The target is the antitoxin Xre/MbcA/ParS toxin-binding domain-containing protein from Castellaniella.

Target sequence: MNEYMALESVDIIDVVRMGVPALAIDDLARGMGVPSARLITWMGWPVAAIERKIRARSALSKAAGGQVFLLIQLISQIQQMVNESGNPDGFDAAAWLGNWLTELNPALGCVSPGEYMDTAAGFSLLSDTLARMQSGAYV

Starting binder sequence: SEMEEIRAEVDRFVDGDPDPEEARIRFFRILIRLAGYLAHNPEAQRLLRRALRALKEVIRRASR

The predicted pose of the binder on its target:
């Protein structure tokens, strides 16, 4: 399974340019089983400002929209890992990620992984951490 | 089944006539529901491409 399962880079650019709705944060948080405010805080955004955008049904900034895509890509990566290394039946990648982001992680120096979602480099660290876990780290 | 529900949602989206704001919201709901399937499900990949094409058409029409 190749890592470009969903969208080519050009399509991602087009979607970000068209405007990522702030409501996507509520929808992602629901699937992940975490409070929306927690997800907003993890992304490094002012909670009140994002909550206003959600109520107004308005779009995120291009930078914030890009972070939403990185989160969606992380969900897809996790599903691919389970397909390759585990039993995919009944597996909910979004819910698993929400729990994983919350718990202290020894591989990250006992820091909650959600704290790294405020930058693209942080998302890269999370992706690398998950990839390192694939060979038997179902802890 | 979840995939059957997502397929029905994509069908309603493609056949509908939402304004651009609503189209973006509905597209992302579809994308988020599909995210866990995209790595391994060709139907999910096809549904996403259909939804993306429909979104692009809505945005293009509204930008005149």
């Amino acid at each position: 399974m190749n890592e470009y399962m969903a969208l080519e880079s050009v399509d991602i650019i087009d979607v970000v340019r068209m405007g990522v709705p702030a409501l996507a944060i509520d929808d992602l948080a629901r699937g992940m089983g975490v409070p929306s405010a927690r997800l907003i805080t993890w992304m490094g955004w002012p909670v009140a400002a994002i909550e206003r955008k959600i109520r107004a049904r308005s779009a995120l900034s291009k930078a914030a929209g890009g972070q939403v895509f990185l989160l969606i890509q992380l969900i897809s990566q996790i599903q691919q890992m389970v397909n390759e290394s585990g039993n995919p039946d009944g597996f909910d990648a979004a819910a698993w990620l929400g729990n994983w982001l919350t718990e202290l992680n020894p591989a990250l120096g006992c820091v909650s992984p959600g704290e790294y979602m405020d930058t693209a480099a942080g998302f890269s660290l999370l992706s690398d951490t998950l990839a390192r876990m694939q060979s038997g780290a179902y802890v | 089944s979840e995939m059957e529900e997502i397929r029905a949602e994509v069908d309603r989206f493609v056949d509908g006539d939402p304004d651009p704001e609503e189209a973006r919201i509905r597209f992302f709901r579809i994308l988020i529901r599909l995210a866990g399937y995209l790595a391994h499900n060709p139907e999910a990949q096809r549904l996403l491409r259909r939804a993306l094409r429909a979104l692009k058409e809505v945005i293009r029409r509204a930008s005149r």

All structures and binding outcomes described here are computed predictions, and none has been measured.

Round 1 tests Leu38→Trp in the binder's second helix, where leucine only grazes target Met5, Ala6 and Ser76. The modelled interaction is essentially unchanged, and the starting design remains the baseline. Tryptophan rests against target Met5, Ala6 and Ile72, so there appears to be room for a large ring but little reward for it.

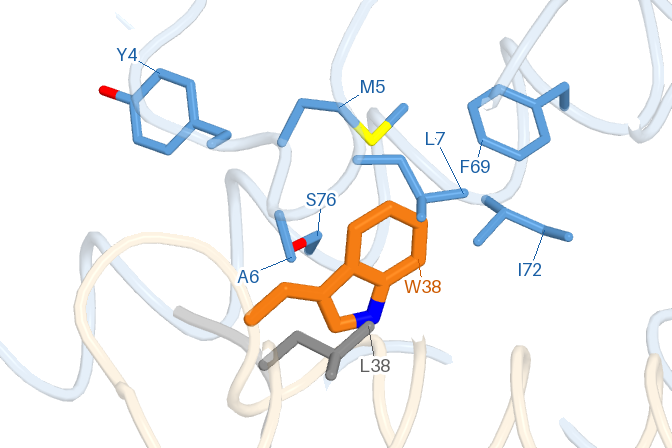
Leu38→Trp near target Met5, Ala6, Ile72 and Ser76, with the old side chain gray, the new one orange and target residues blue. Each close-up shows one of several predicted models, with close polar atoms joined by dashes; the discussion ignores those that don't recur across predictions.

Round 2 makes His40→Ser at a binder loop residue that lies against target Asn83. Predicted binding holds level, and the edit is not kept. Serine scarcely reaches Asn83, suggesting that the ring's contact adds little in this design.

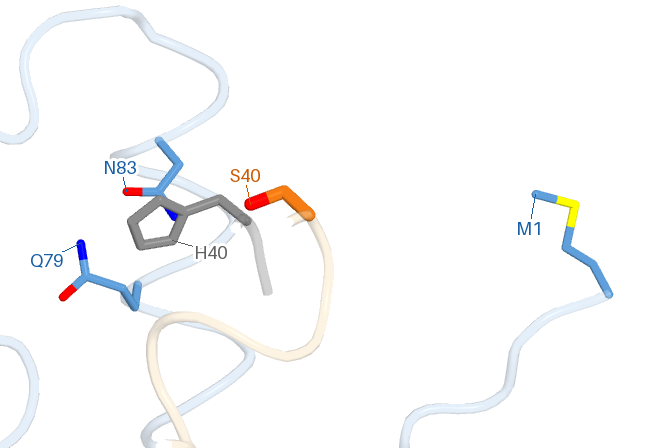
His40→Ser beside target Met1, Gln79 and Asn83.

In round 3, Leu55→Tyr alters a third-helix residue in contact with target Met18. The modelled interaction gets stronger, and this design becomes the baseline. Tyrosine also meets Met18, and its aromatic face may suit the methionine sulfur better. Elsewhere, binder Leu31 trades target Phe69 for Met5, while binder Ile25 and Phe28 lose target Pro21 and Ala24, respectively.

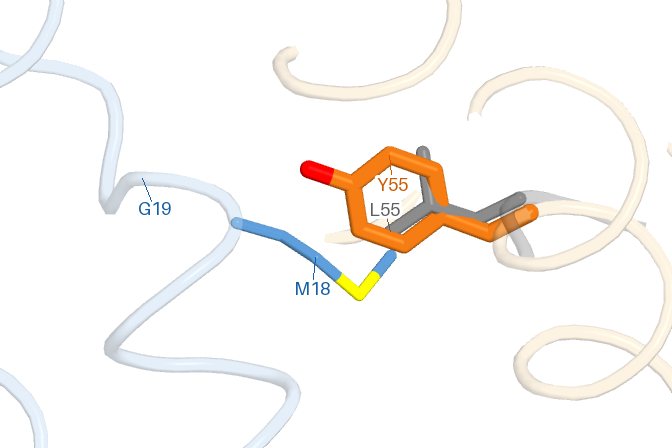
Leu55→Tyr with target Met18 and Gly19.

Round 4 introduces Arg26→Leu at a second-helix position with no consistent target partner. The variant is a comparable predicted binder, so the baseline stands. Leucine finds no partner either, and binder Glu21 ceases to lie against target Arg57 at no evident cost.

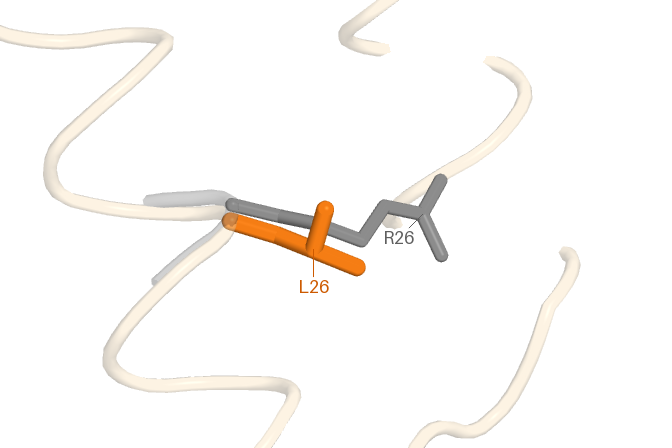
Arg26→Leu, with no target residue near enough to draw.

Round 5 tries Phe28→Ala in the second helix, where the ring sits among target Val15, Val20, Pro21 and Ile72. The result is a far poorer predicted binder and is discarded. No reliable bound arrangement emerges, probably because a methyl group cannot cover this hydrophobic patch.

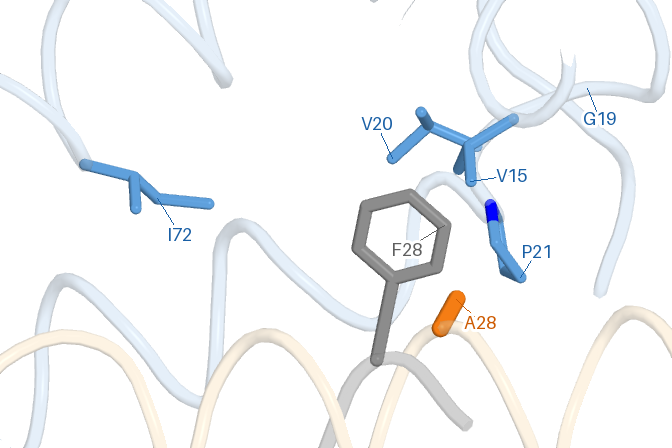
Phe28→Ala among target Val15, Val20, Pro21 and Ile72.

Round 6 moves one helical turn along to Leu31→Met, where leucine touches target Met5 and Ile72. Predicted binding strengthens, and the edit joins Tyr55 in the baseline. Methionine keeps both partners and adds target Phe69, plausibly because its longer, flexible chain adapts to this nonpolar cluster. Binder Ala35 also gains target Ile75, and binder Leu52 gains target Val15.

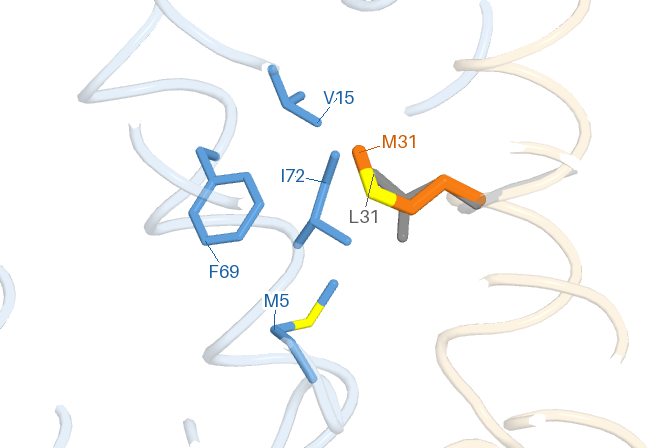
Leu31→Met with target Met5, Val15, Phe69 and Ile72.

In round 7, Ile25→Ser replaces a second-helix side chain lying against target Leu23 and Arg57. The modelled interaction gets weaker, so isoleucine stays. Serine only brushes target Pro21 and Leu23 and is likely too small and polar for that surface. Other contacts shift too, with binder His40 losing a hydrogen bond to target Asn83.

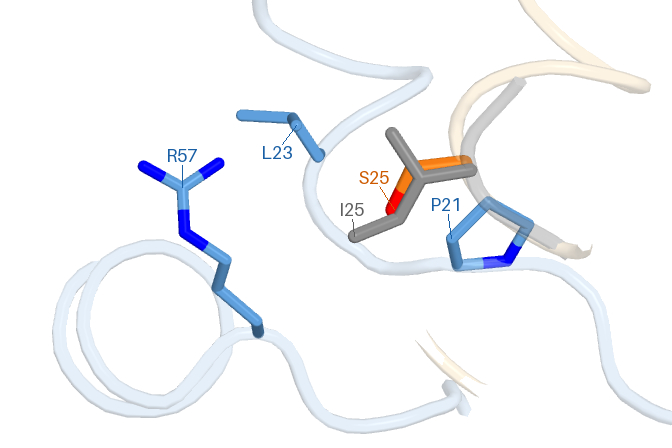
Ile25→Ser near target Pro21, Leu23 and Arg57.

Round 8 tests Gly36→Pro late in the second helix, where glycine has only marginal contact with target Gln79. This variant is a better predicted binder and becomes the baseline. Proline sits against Gln79 and binder Ala39 gains target Tyr4, although some contacts lapse, including binder Met31 with target Ile72. Proline often disrupts helices, but here its added surface or rigidity may outweigh that cost.

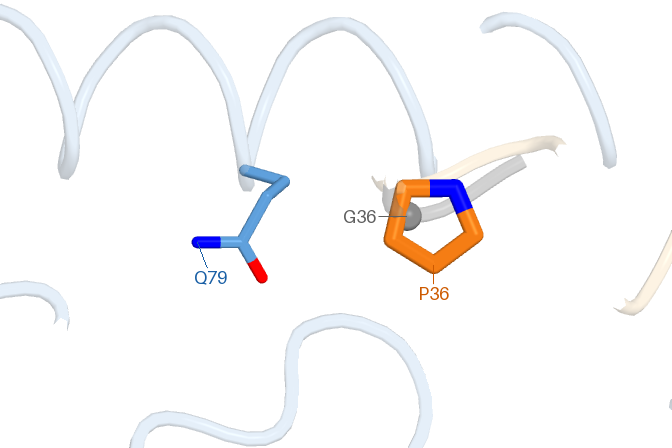
Gly36→Pro beside target Gln79.

Round 9 makes Lys56→Trp in the third helix, where lysine forms salt bridges with target Asp11 and Asp14 and lies along Asp14 and Met18. The modelled interaction gets much weaker, and the edit is dropped. Tryptophan retains only Met18, and binder Phe28, Met31 and Leu52 also shed contacts. The paired aspartates seem to need a positive charge that the ring cannot supply.

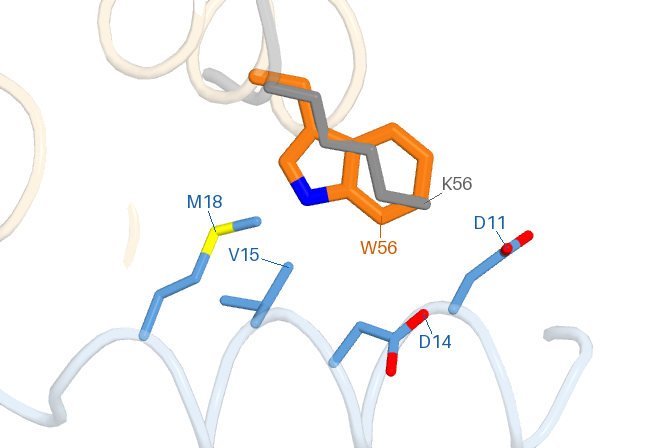
Lys56→Trp with target Asp11, Asp14, Val15 and Met18.

In round 10, Leu48→Ala changes the third-helix residue that meets target Leu7. Predicted binding falls sharply, leaving the baseline in place. Alanine hardly reaches Leu7, and although binder Leu52 picks up that contact, binder Phe28 loses target Ile72 and binder Met31 loses target Met5 and Phe69. Leucine's bulk may therefore help seat the wider hydrophobic interface.

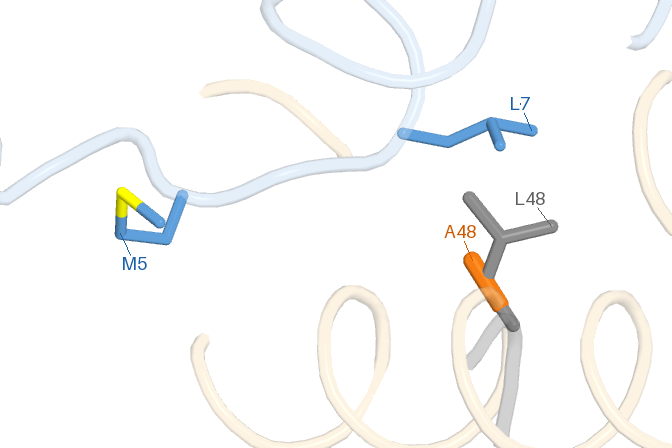
Leu48→Ala near target Met5 and Leu7.

Round 11 places Ser63→Arg near the binder's C-terminus, where serine makes no lasting target contact. The modelled interaction stays much the same, and serine is retained. Arginine also fails to engage the target, consistent with a position outside the interface.

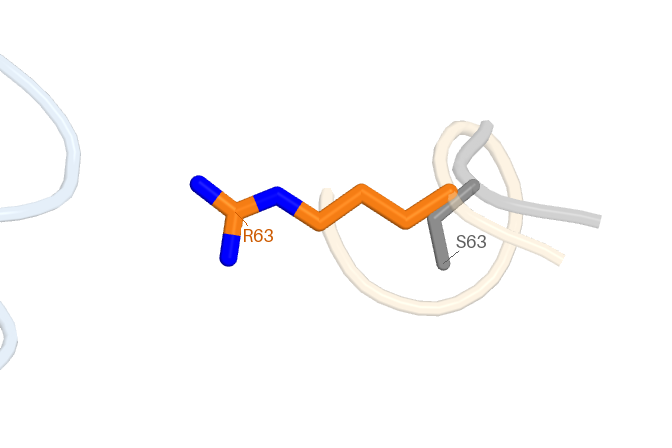
Ser63→Arg, with no target residue within drawing range.

Round 12 examines Glu21→Asp in the second helix, where glutamate lies against target Arg57 and forms a salt bridge with it. The variant is a similar predicted binder and is not adopted. The shorter aspartate has no stable partner, while binder Ile25 gains target Pro21. The salt bridge appears dispensable.

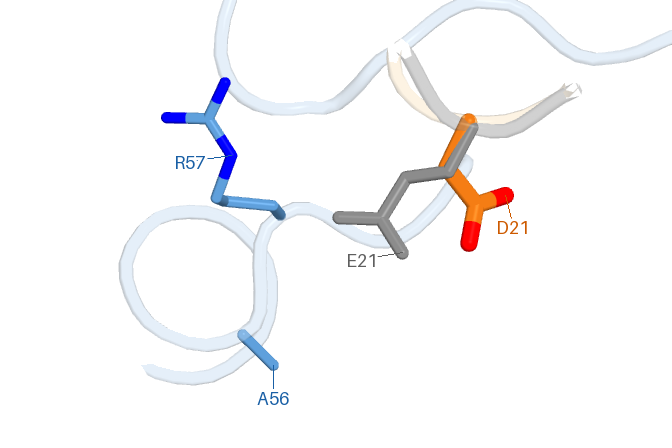
Glu21→Asp beside target Ala56 and Arg57.

In round 13, Ala39→Gln alters a loop residue nestled against target Tyr4 and Gln80. The design is a much poorer predicted binder, so alanine stays. Glutamine keeps Gln80 but loses Tyr4, and binder Phe28 separates from target Ile72. The site may be too tight for a longer, polar side chain.

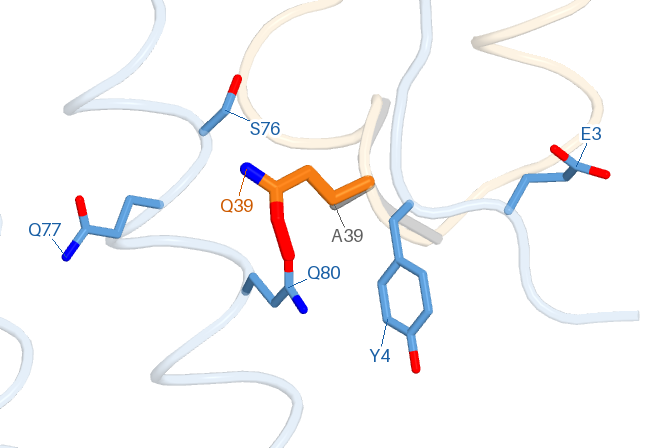
Ala39→Gln with target Tyr4, Ser76 and Gln80.

Round 14 applies Tyr55→Leu, restoring the original residue where tyrosine contacts target Met18. The modelled interaction gets weaker, and tyrosine is kept. Leucine still touches Met18, and binder Ile25 and Phe28 regain the contacts lost in round 3, but binder Arg24 leaves target Pro21 and Ala59. Tyrosine's advantage may thus lie partly in how it positions the neighboring helix.

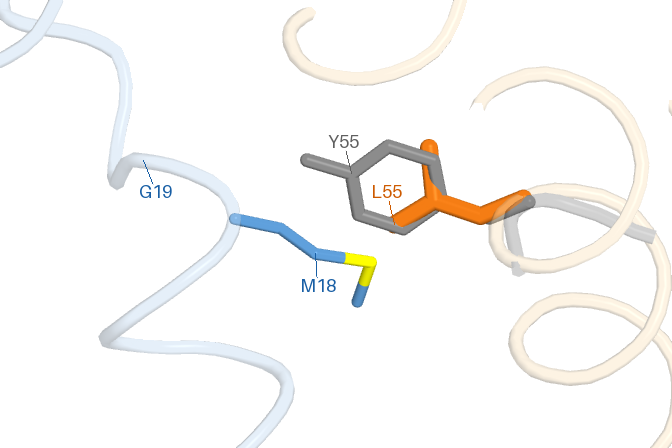
Tyr55→Leu near target Met18 and Gly19.

Round 15 tests Glu22→Thr at the other second-helix residue that forms a salt bridge with target Arg57. Predicted binding is about equal, and the baseline carries on. Threonine makes no persistent contact, so this bridge also seems expendable, at least while binder Glu21 remains.

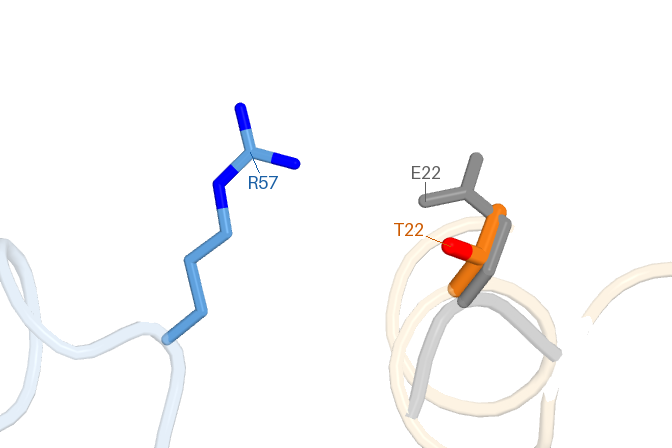
Glu22→Thr beside target Arg57.

In round 16, Phe28→Arg replaces the ring that contacts target Val15, Val20, Pro21 and Ile72. The modelled interaction becomes far weaker, and the edit is rejected. Arginine holds only Pro21, and the binder shifts, gaining contacts with target Ser76 and Asp11 while binder Arg24 loses target Gly19 and Pro21. Together with the alanine result, this suggests that the site needs both bulk and nonpolar character.

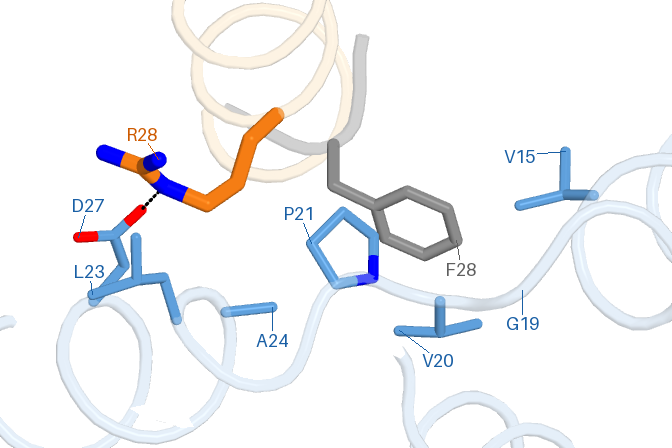
Phe28→Arg among target Val15, Val20, Pro21 and Asp27.

Round 17 makes Glu21→Lys, reversing the charge of a residue paired with target Arg57. There is no appreciable change in predicted binding, and glutamate remains. Lysine lies along Arg57 and hydrogen-bonds to the backbone of target Ala56. As with aspartate, the position appears tolerant.

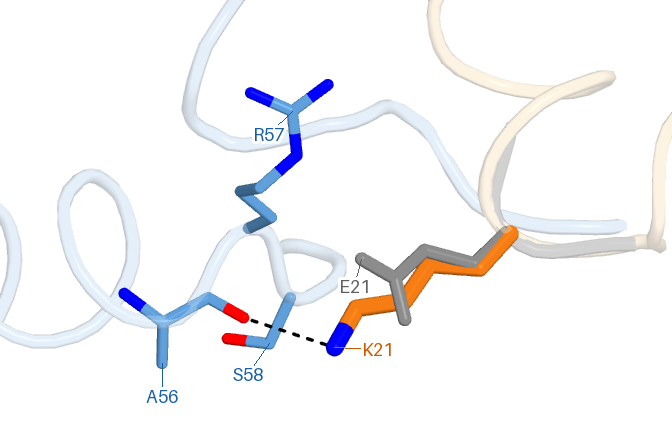
Glu21→Lys with target Ala56, Arg57 and Ser58.

Round 18 introduces Arg29→Met in the second helix, where arginine forms a salt bridge with target Asp27. The variant is a poorer predicted binder and is set aside. Methionine rests against target Leu23 and Asp27, but that contact apparently cannot replace the charge pairing.

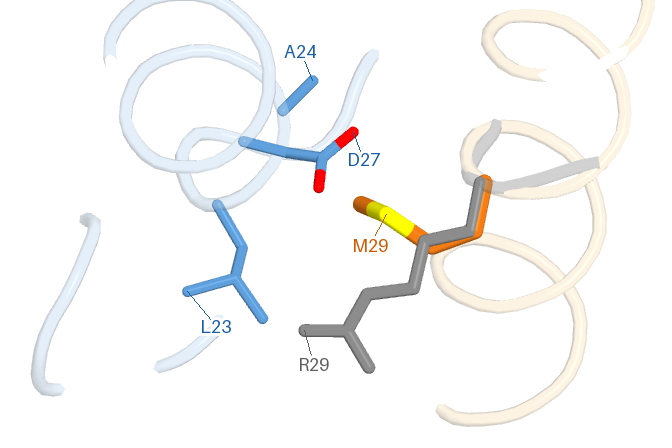
Arg29→Met near target Leu23, Ala24 and Asp27.

The best design overall carries Leu31→Met/Gly36→Pro/Leu55→Tyr. It is a far better predicted binder than the starting design, and its interface is modelled with confidence.

Final binder sequence: SEMEEIRAEVDRFVDGDPDPEEARIRFFRIMIRLAPYLAHNPEAQRLLRRALRAYKEVIRRASR

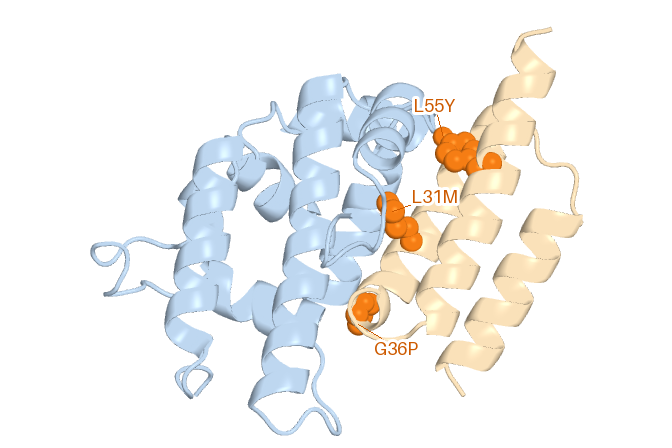
The whole final complex, with the target pale blue, the binder pale orange and the side chains that differ from the start as orange spheres.

Against this target, the predictions favor a hydrophobic binder face built from the second and third helices. It needs a large nonpolar side chain such as Phe28 against target Val15, Val20, Pro21 and Ile72, with aliphatic bulk from Leu48 against target Leu7 and from Ile25 against target Leu23. Methionine is preferred to leucine at binder position 31, beside target Met5 and Phe69, as is tyrosine at position 55, beside target Met18. Positive charges are favored opposite the target's aspartates, with binder Lys56 facing Asp11 and Asp14 and binder Arg29 facing Asp27. Around the binder's loop, Pro36 suits target Gln79 and a small Ala39 suits target Tyr4 and Gln80.

The predictions argue against shrinking binder residues 25, 28 or 48, putting a charge at 28, neutralizing 29 or 56, or placing a long polar side chain at 39. Binder positions 21, 22, 26, 38, 40 and 63 tolerate the single edits tried, with no predicted gain.